Student: The target is the PpiC domain of the chaperone SurA from Bordetella avium: VTQTHARHILIKTSAVMSDQQARQRLEQVRQRLESGSAKFEDMARQYSQDATAPQGGDLGWVNPGEMVPSFEAAMNSLKPGEISQPVESPFGWHLVQVLE

The starting binder is this nanobody: QWQLVESGGGLVQAGGSLRLSCTASGRTISTVSMGWYRQTAGNEREWVAYIDTGGYTRYADSVKGRFTISRDNAKNTVYLQMNSLKPEDTAVYYCAAYEWPPFRPVDVPPYISWGQGTPVTVSS

The predicted pose of the binder on its target:
């Protein structure tokens, strides 16, 4: 069983943040990350609503079963360095990056 | 200790209704977010519904308008009211409790605590 070093950016949905708004925000962030015009850790500090935001979204080494199923599936489909498309979870939407 | 026990599943005809219950023991649900998932054979668990500690609810598109999640903190119980059931709703339904720690120490428990599941069959 392999551990994965990953980080993420979460935008929660709410009465004032729809699914479409959250996805659009994350796609804009993803484009900046892919172009190299922003660093992942800075985008996490600025946009992420998860408690990991001050640490650049860093989750540390993730064991199988530790994350919600949709997040885990997305994380497991990534090669090191890759950043996912926006991934839905019960909380809202995530960008996921595998570091190793 | 944290245990989740689902009940209320069974066989129902299409168009019918069922109400699932999930009773927790060992900890109070008032401080955690709760959800429901479902799983068919050979597939991964599919998220169905979510309720946070403040009562905000969210649903998968496939069940919006038909299913309602609610909580009764006094009974330490979460409900899933399933109306207008369809054969594609046939699955084992699982209750979930979410923990959201600020970081994960070496021997951290999973983010999700799962119940044992309650089967629901919707016949045409």
């Amino acid at each position: 069983v392999t551990q994965t070093h990953a980080r993420h950016i979460l935008i929660k949905t709410s009465a004032v943040m729809s699914d479409q708004q959250a996805r659009q925000r994350l796609e804009q962030v993803r484009q900046r990350l892919e172009s190299g015009s922003a660093k992942f850790e800075d985008m996490a500090r600025q946009y992420s609503q998860d408690a990991t935001a001050p640490q650049g979204g860093d989750l540390g080494w993730v064991n199988p079963g530790e994350m919600v199923p949709s997040f885990e599936a997305a994380m497991n489909s990534l090669k090191p360095g890759e950043i996912s498309q926006p991934v839905e979870s019960p909380f809202g939407w995530h960008l996921v990056q595998v570091l190793e | 200790q944290w245990q989740l026990v689902e009940s209320g599943g069974g066989l129902v005809q299409a168009g019918g209704s069922l109400r699932l219950s999930c009773t927790a023991s060992g900890r109070t649900i008032s401080t955690v977010s709760m959800g429901w998932y479902r799983q068919t054979a050979g597939n991964e668990r599919e998220w169905v519904a979510y309720i946070d500690t403040g009562g905000y609810t969210r649903y998968a598109d496939s069940v919006k308008g038909r299913f309602t999640i609610s909580r009764d903190n006094a009974k330490n119980t979460v409900y899933l009211q399933m109306n207008s059931l369809k054969p594609e709703d046939t699955a084992v339904y699982y209750c979930a409790a979410y923990e959201w720690p600020p970081f994960r120490p070496v021997d951290v428990p999973p983010y999700i605590s799962w119940g044992q599941g309650t089967p629901v069959t919707v016949s045409s």

Tutor: Every structure and binding outcome here is computed rather than measured.

Student: Numbering each chain sequentially, would the D107A/P109R mutant hurt the binder's grip on the target?

Tutor: No, it is predicted to improve it greatly. The starting nanobody has no reliable pose, but this mutant does. In CDR3, R109 forms a salt bridge with target E66, hydrogen-bonds to the target backbone at L59 and W61, and rests against M67. Binder A107 touches target F91, and its backbone hydrogen-bonds to target D50. Either substitution could be responsible. This becomes the template, the best design so far, on which we build.

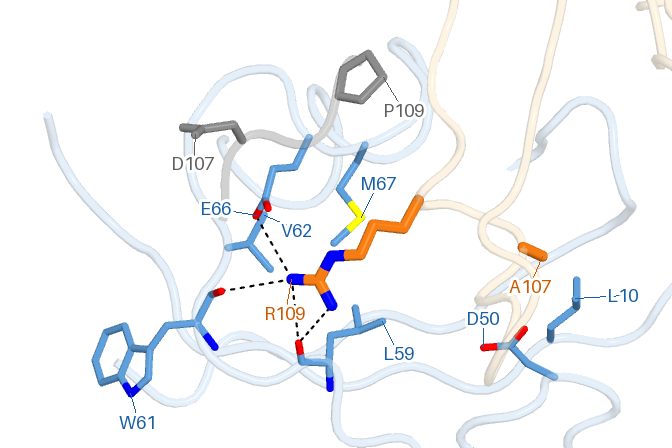
D107A/P109R near target D50, L59, W61 and E66, with old side chains gray, new ones orange and target residues blue. Each close-up shows one of several predicted models, with close polar atoms joined by dashes; only those that persist from model to model count as bonds in the text.

Student: True or false: with P102E/A107E, the binder no longer binds as well as the template.

Tutor: True, it is predicted to bind less well. CDR3 position 102 makes no lasting contact either way. E107 gains a salt bridge with target K12 but sits near the negative target D50, which may offset the gain. The template stays.

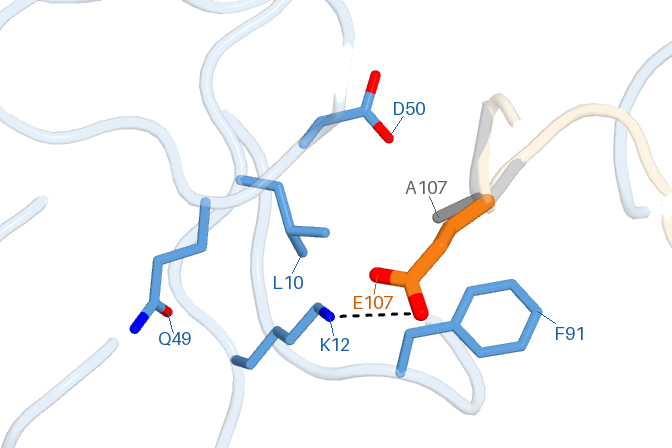
A107E beside target K12, D50 and F91.

Student: Can I order R58S/A107M without worrying about losing binding?

Tutor: No, predicted binding drops sharply, and no dependable pose remains. In the template, R58 of CDR2 forms salt bridges with target D19 and E88, hydrogen-bonds to T13 and the backbone of S89 and P90, and lies against P90 and F91. Serine is probably too short to replace it, though the bulkier M107 may share the blame.

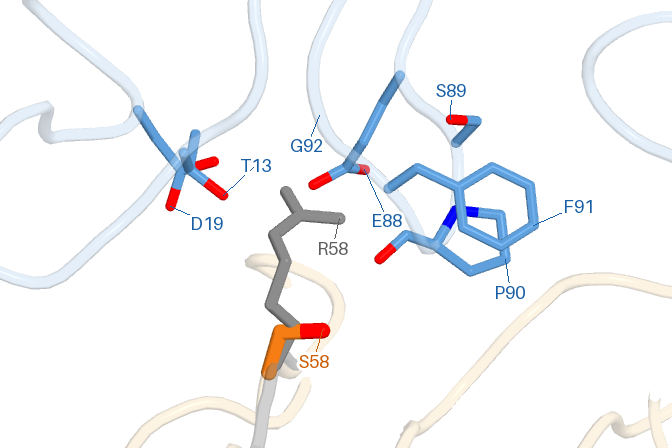
R58S among target T13, D19, E88 and P90.

Student: Is the R109K/I112Y version a better binder than the template?

Tutor: No, it is modelled as a poorer one. Neither new CDR3 residue holds a contact, so R109's network and I112's packing against target V68 are gone. Lysine keeps the charge, which suggests that arginine's broad hydrogen-bonding tip also matters.

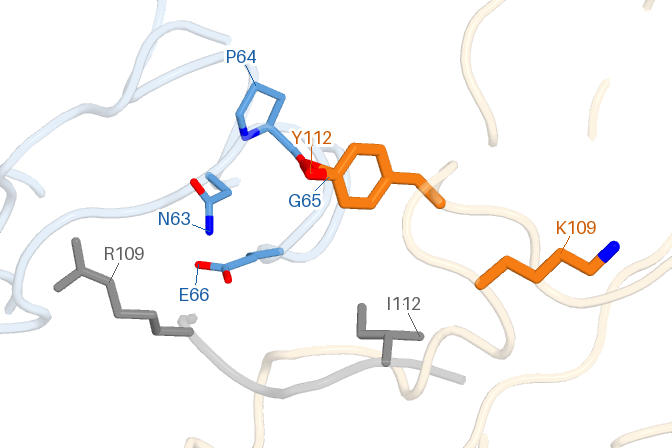
R109K/I112Y with target N63, P64, G65 and E66.

Student: Tighter or looser binding after R58Q/P105A?

Tutor: Much looser, by prediction, with no convincing pose. P105 in CDR3 only grazes target D50 and A51, so the likelier cause is that neutral Q58 cannot form salt bridges with target D19 and E88.

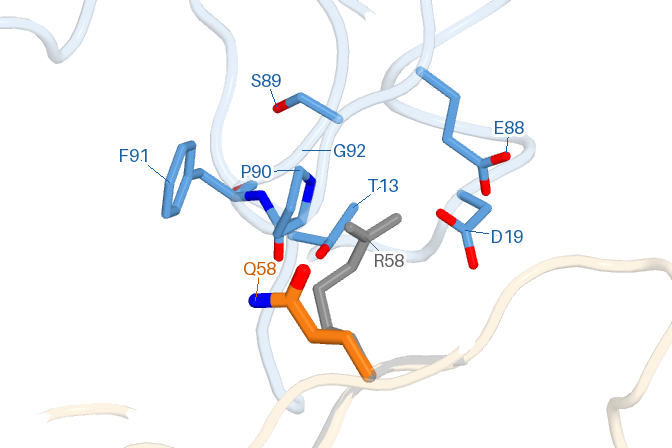
R58Q with target T13, D19, E88 and P90.

Student: Would W100F/V106S weaken the binder's hold?

Tutor: Yes, it is expected to. In CDR3, F100 meets target F91 as the tryptophan does. S106 trades valine's packing against target T52 for a hydrogen bond to target D50, perhaps a poor exchange, since water competes for such bonds. Binder D61 also loses its salt bridge with target R23.

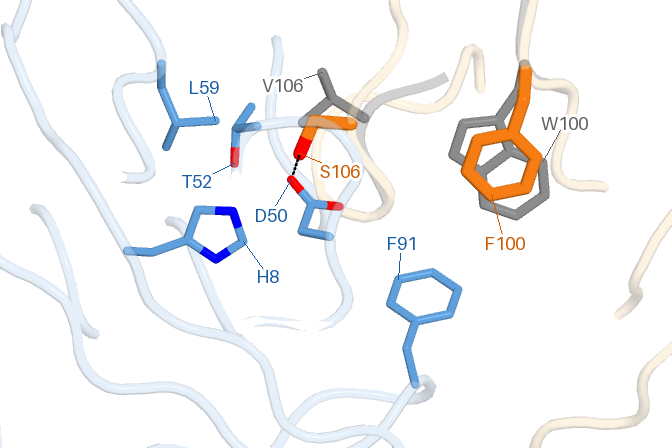
W100F/V106S near target D50, T52 and F91.

Student: True or false: P101D/R104F binds less well than the template.

Tutor: False; it is predicted to bind better, and becomes the template. In CDR3, R104 only skims target A51 and Q55, whereas F104 settles against A51 and T52, whose methyl groups plausibly suit a ring. Position 101 has no stable contact before or after, although an indirect effect is possible.

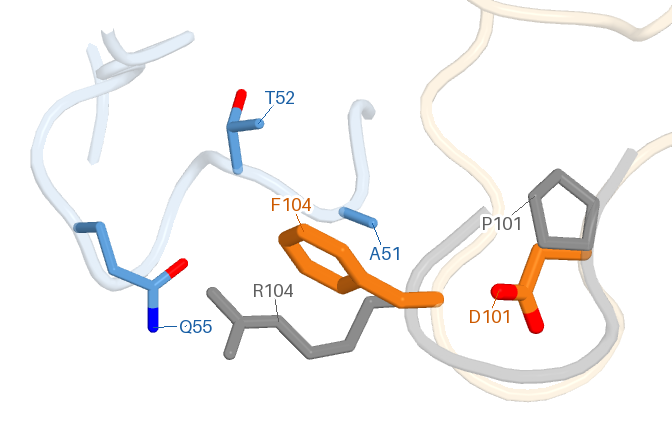
P101D/R104F with target A51, T52 and Q55.

Student: Can I order F104G/R109N and count on keeping binding?

Tutor: No, computed binding falls steeply. Glycine gives up the ring's packing, and N109 merely brushes target E66 and M67, without the salt bridge. Binder V106 and A107 also lose their packing against target T52 and F91, as though the loop loosens.

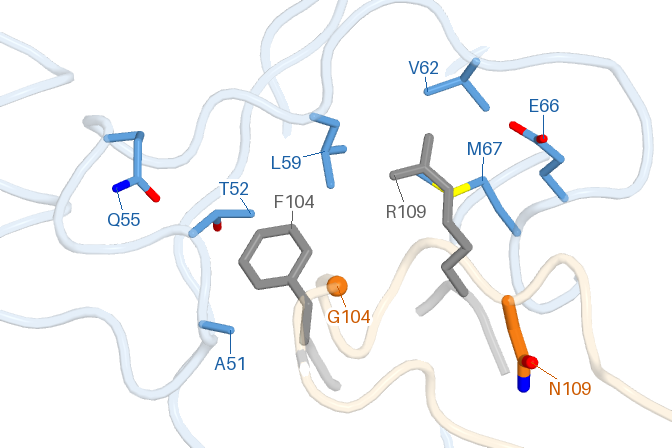
F104G/R109N near target A51, T52, E66 and M67.

Student: Does Y50G/Y56A make a better binder than the template?

Tutor: No, a far poorer one is predicted, without a trustworthy pose. In the template's CDR2, Y50 covers target P90 and F91, while Y56 packs and hydrogen-bonds at target T13 and S14. Such small replacements presumably cannot reach either patch.

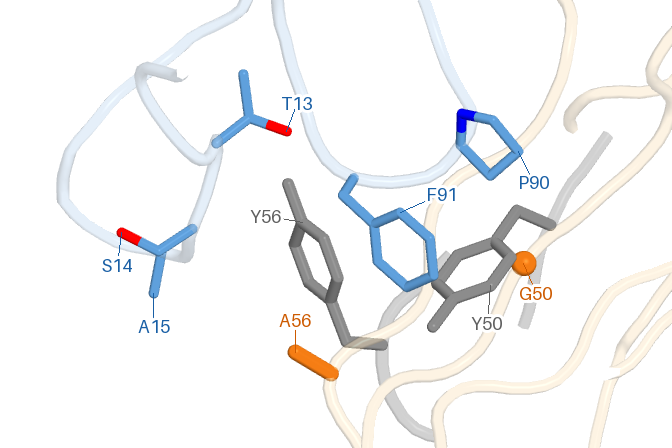
Y50G/Y56A with target T13, S14, P90 and F91.

Student: Tighter or looser after S33G/A107D?

Tutor: Neither, really: predicted binding is about level, and the template stays. Position 33 in CDR1 holds no contact either way. D107 keeps the backbone hydrogen bond to target D50, touches target L10 and F91, and pairs with K12, perhaps balancing repulsion from D50. Tolerance of the original aspartate hints that P109R drives the first mutant's gain.

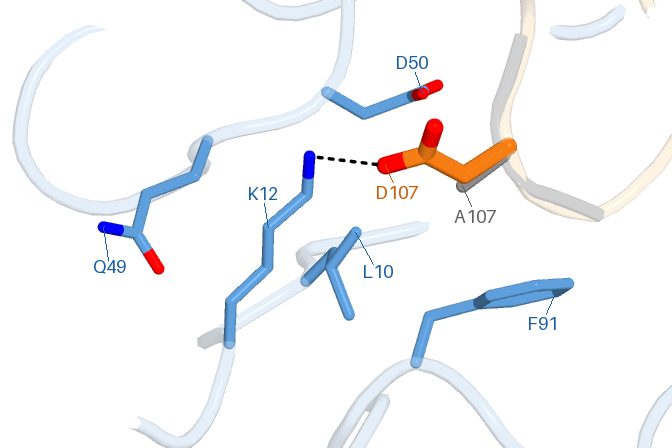
A107D beside target L10, K12, D50 and F91.

Student: Would P105Y/A107I hurt the grip?

Tutor: Yes, modelled binding weakens. Y105 hardly reaches target A51. I107 adds packing against target L10 and D50, but binder F104 loses target A51 and binder V108 loses target V68. The added bulk may displace neighbouring residues.

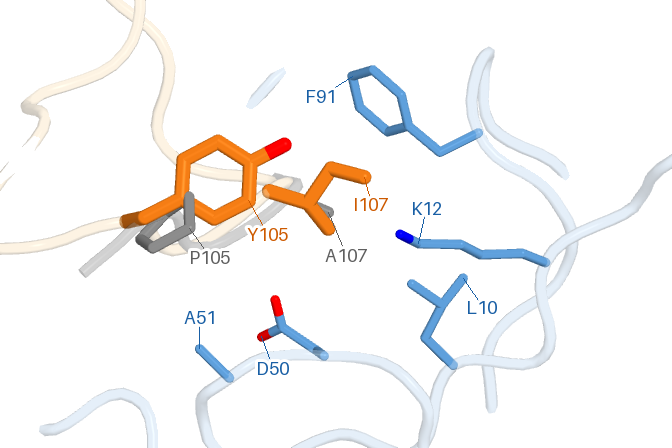
P105Y/A107I near target L10, D50, A51 and F91.

Student: True or false: Y98F/A107E falls short of the template.

Tutor: True, it is expected to bind less well. F98 in CDR3 still meets target F91, while E107 again lies by both target K12 and D50. Framework W47 loses its contact with target S89. Glutamate may fit less easily than the shorter aspartate, though the accompanying substitutions blur that comparison.

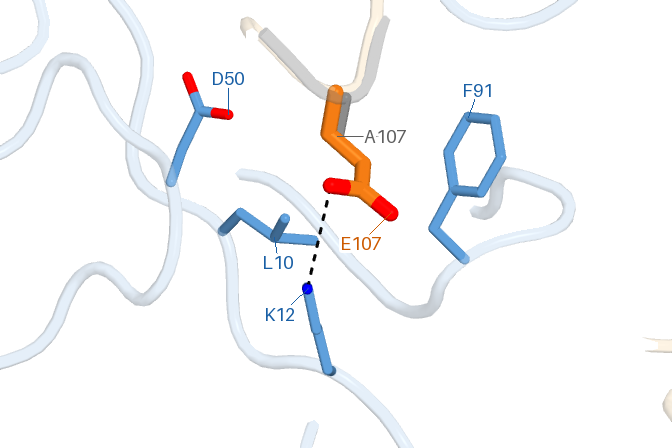
A107E among target L10, K12, D50 and F91.

Student: Is Y50N/Y98E safe to order without losing binding?

Tutor: No, a large loss is predicted, and no reliable pose emerges. Both binder tyrosines lean on target F91 in the template, and Y50 also on P90. An amide and an acid are probably poor partners for that nonpolar patch.

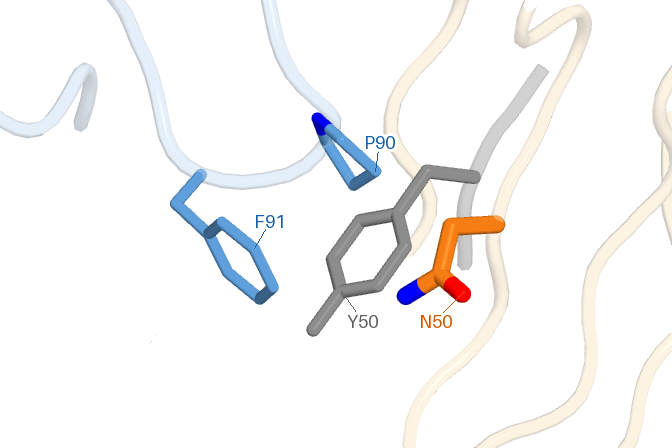
Y50N with target P90 and F91.

Student: Is the R58H/F104Y version better than the template?

Tutor: Yes, it is the better binder by prediction, and becomes the template. H58 gives up arginine's salt bridges but hydrogen-bonds to target D19 and the P90 backbone, and nestles against E88 and P90. So those salt bridges appear dispensable. Y104 keeps a ring against target A51 and adds a hydrogen bond to Q55. The gain cannot be assigned to either substitution alone.

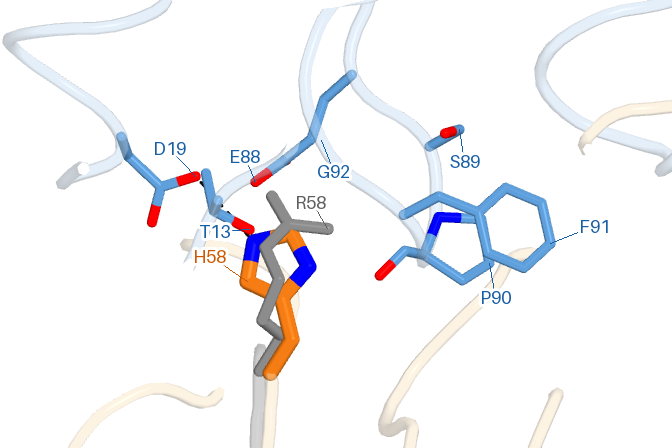
R58H among target D19, E88 and P90.

Student: Tighter or looser with Y104Q/P110I?

Tutor: Far looser in the model. Q104 loses the contacts with target A51 and Q55. I110 in CDR3 touches target V68 as proline does, yet binder W100 and V108 lose their packing against target F91 and V68. Both the aromatic ring and proline's rigidity may help position the loop.

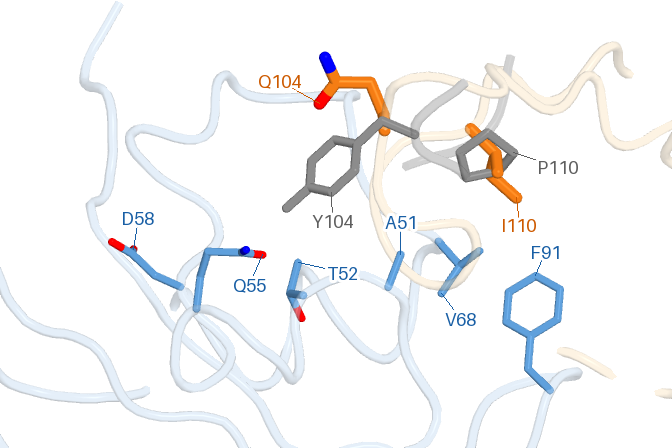
Y104Q/P110I near target A51, Q55 and V68.

Student: Would Y104A/P105L cost the binder some grip?

Tutor: Yes, a great deal of its predicted grip. A104 makes no lasting contact, and L105, like proline, only skirts target D50 and A51. Losing the ring at 104 is the simplest reading.

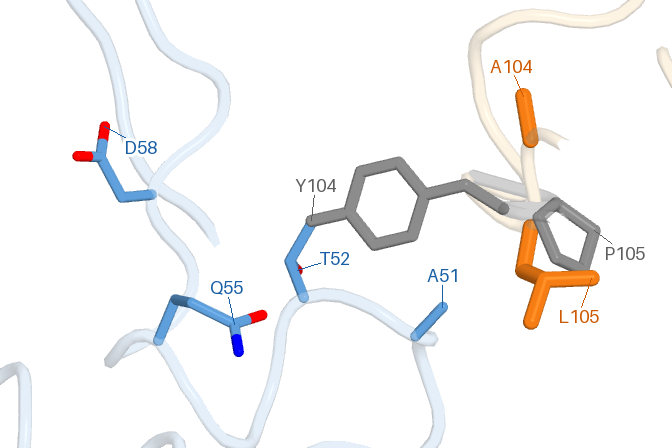
Y104A/P105L with target A51, T52 and Q55.

Student: True or false: P105F/R109V no longer matches the template's binding.

Tutor: True, computed binding is much weaker. F105 stays marginal despite its size. V109 loses the salt bridge with target E66 and the hydrogen bond to the L59 backbone, which its hydrocarbon side chain cannot make. Binder Y104 also slips off target A51.

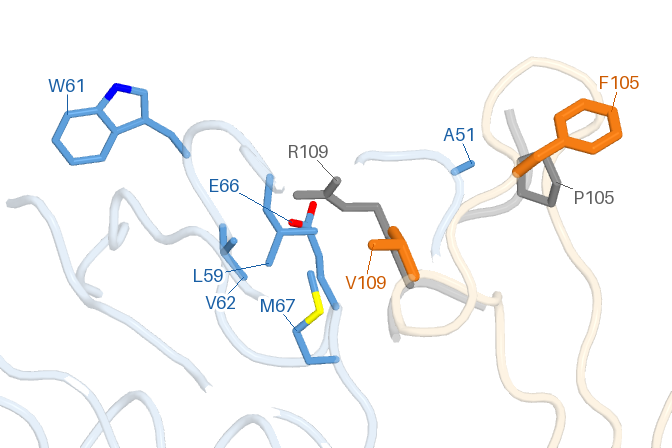
P105F/R109V near target A51, L59, E66 and M67.

Student: Can I order H58R/Y98L without risking binding?

Tutor: No, binding is expected to drop heavily. R58 regains its salt bridges and L98 touches target P90 and F91, though binder W47 loses target S89. These contacts do not explain so large a fall. Since earlier templates carry R58, losing the ring at 98 is a reasonable suspect.

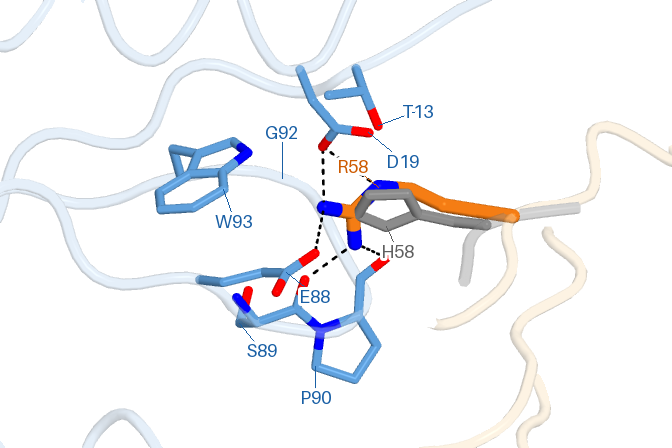
H58R beside target T13, D19, E88 and S89.

Student: Is R109Q/I112T an improvement on the template?

Tutor: No, it is predicted to be far poorer, with no credible pose. I112 only brushes target V68 and P69 in this template, so the larger loss is probably R109's charge pairing with target E66.

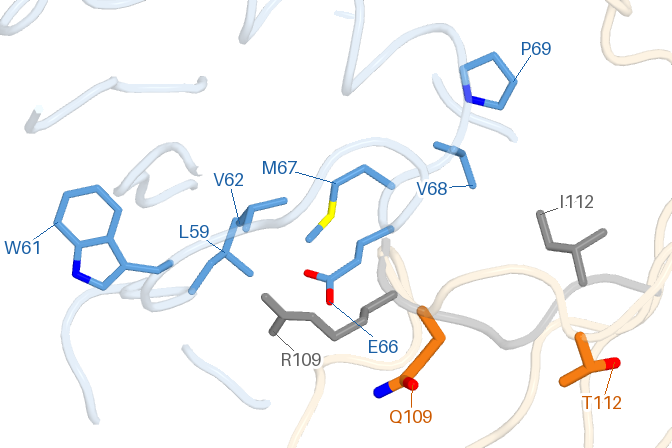
R109Q/I112T with target L59, E66, V68 and P69.

Student: Which design comes out best overall?

Tutor: The one carrying R58H/P101D/R104Y/D107A/P109R, which has a confidently modelled interface and far better predicted binding than the start: QWQLVESGGGLVQAGGSLRLSCTASGRTISTVSMGWYRQTAGNEREWVAYIDTGGYTHYADSVKGRFTISRDNAKNTVYLQMNSLKPEDTAVYYCAAYEWDPFYPVAVRPYISWGQGTPVTVSS

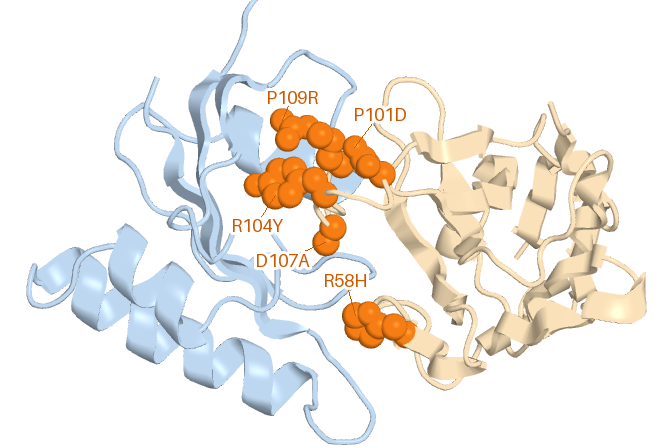
The whole final complex, with the target pale blue, the binder pale orange and side chains that differ from the start as orange spheres.

Student: What does this target want from a binder?

Tutor: Substitutions come in pairs here, so individual roles are inferred. The predictions favor arginine at binder 109, reaching target E66 and the nearby backbone, and an aromatic ring at 104 against target A51. At binder 58 they favor histidine or arginine, facing target D19, E88 and P90. Binder Y50, Y98 and W100 gather rings around target F91, while Y56 meets target S14. Binder V108, never varied, sits among target H8, L59, M67, V68 and F71, with binder V106 and P110 adding nonpolar contacts nearby.

At binder 107, the predictions favor alanine and tolerate aspartate, while mutants with bulkier residues fare worse. They argue against stripping the aromatic rings, putting serine or glutamine at 58, or replacing R109, even with lysine.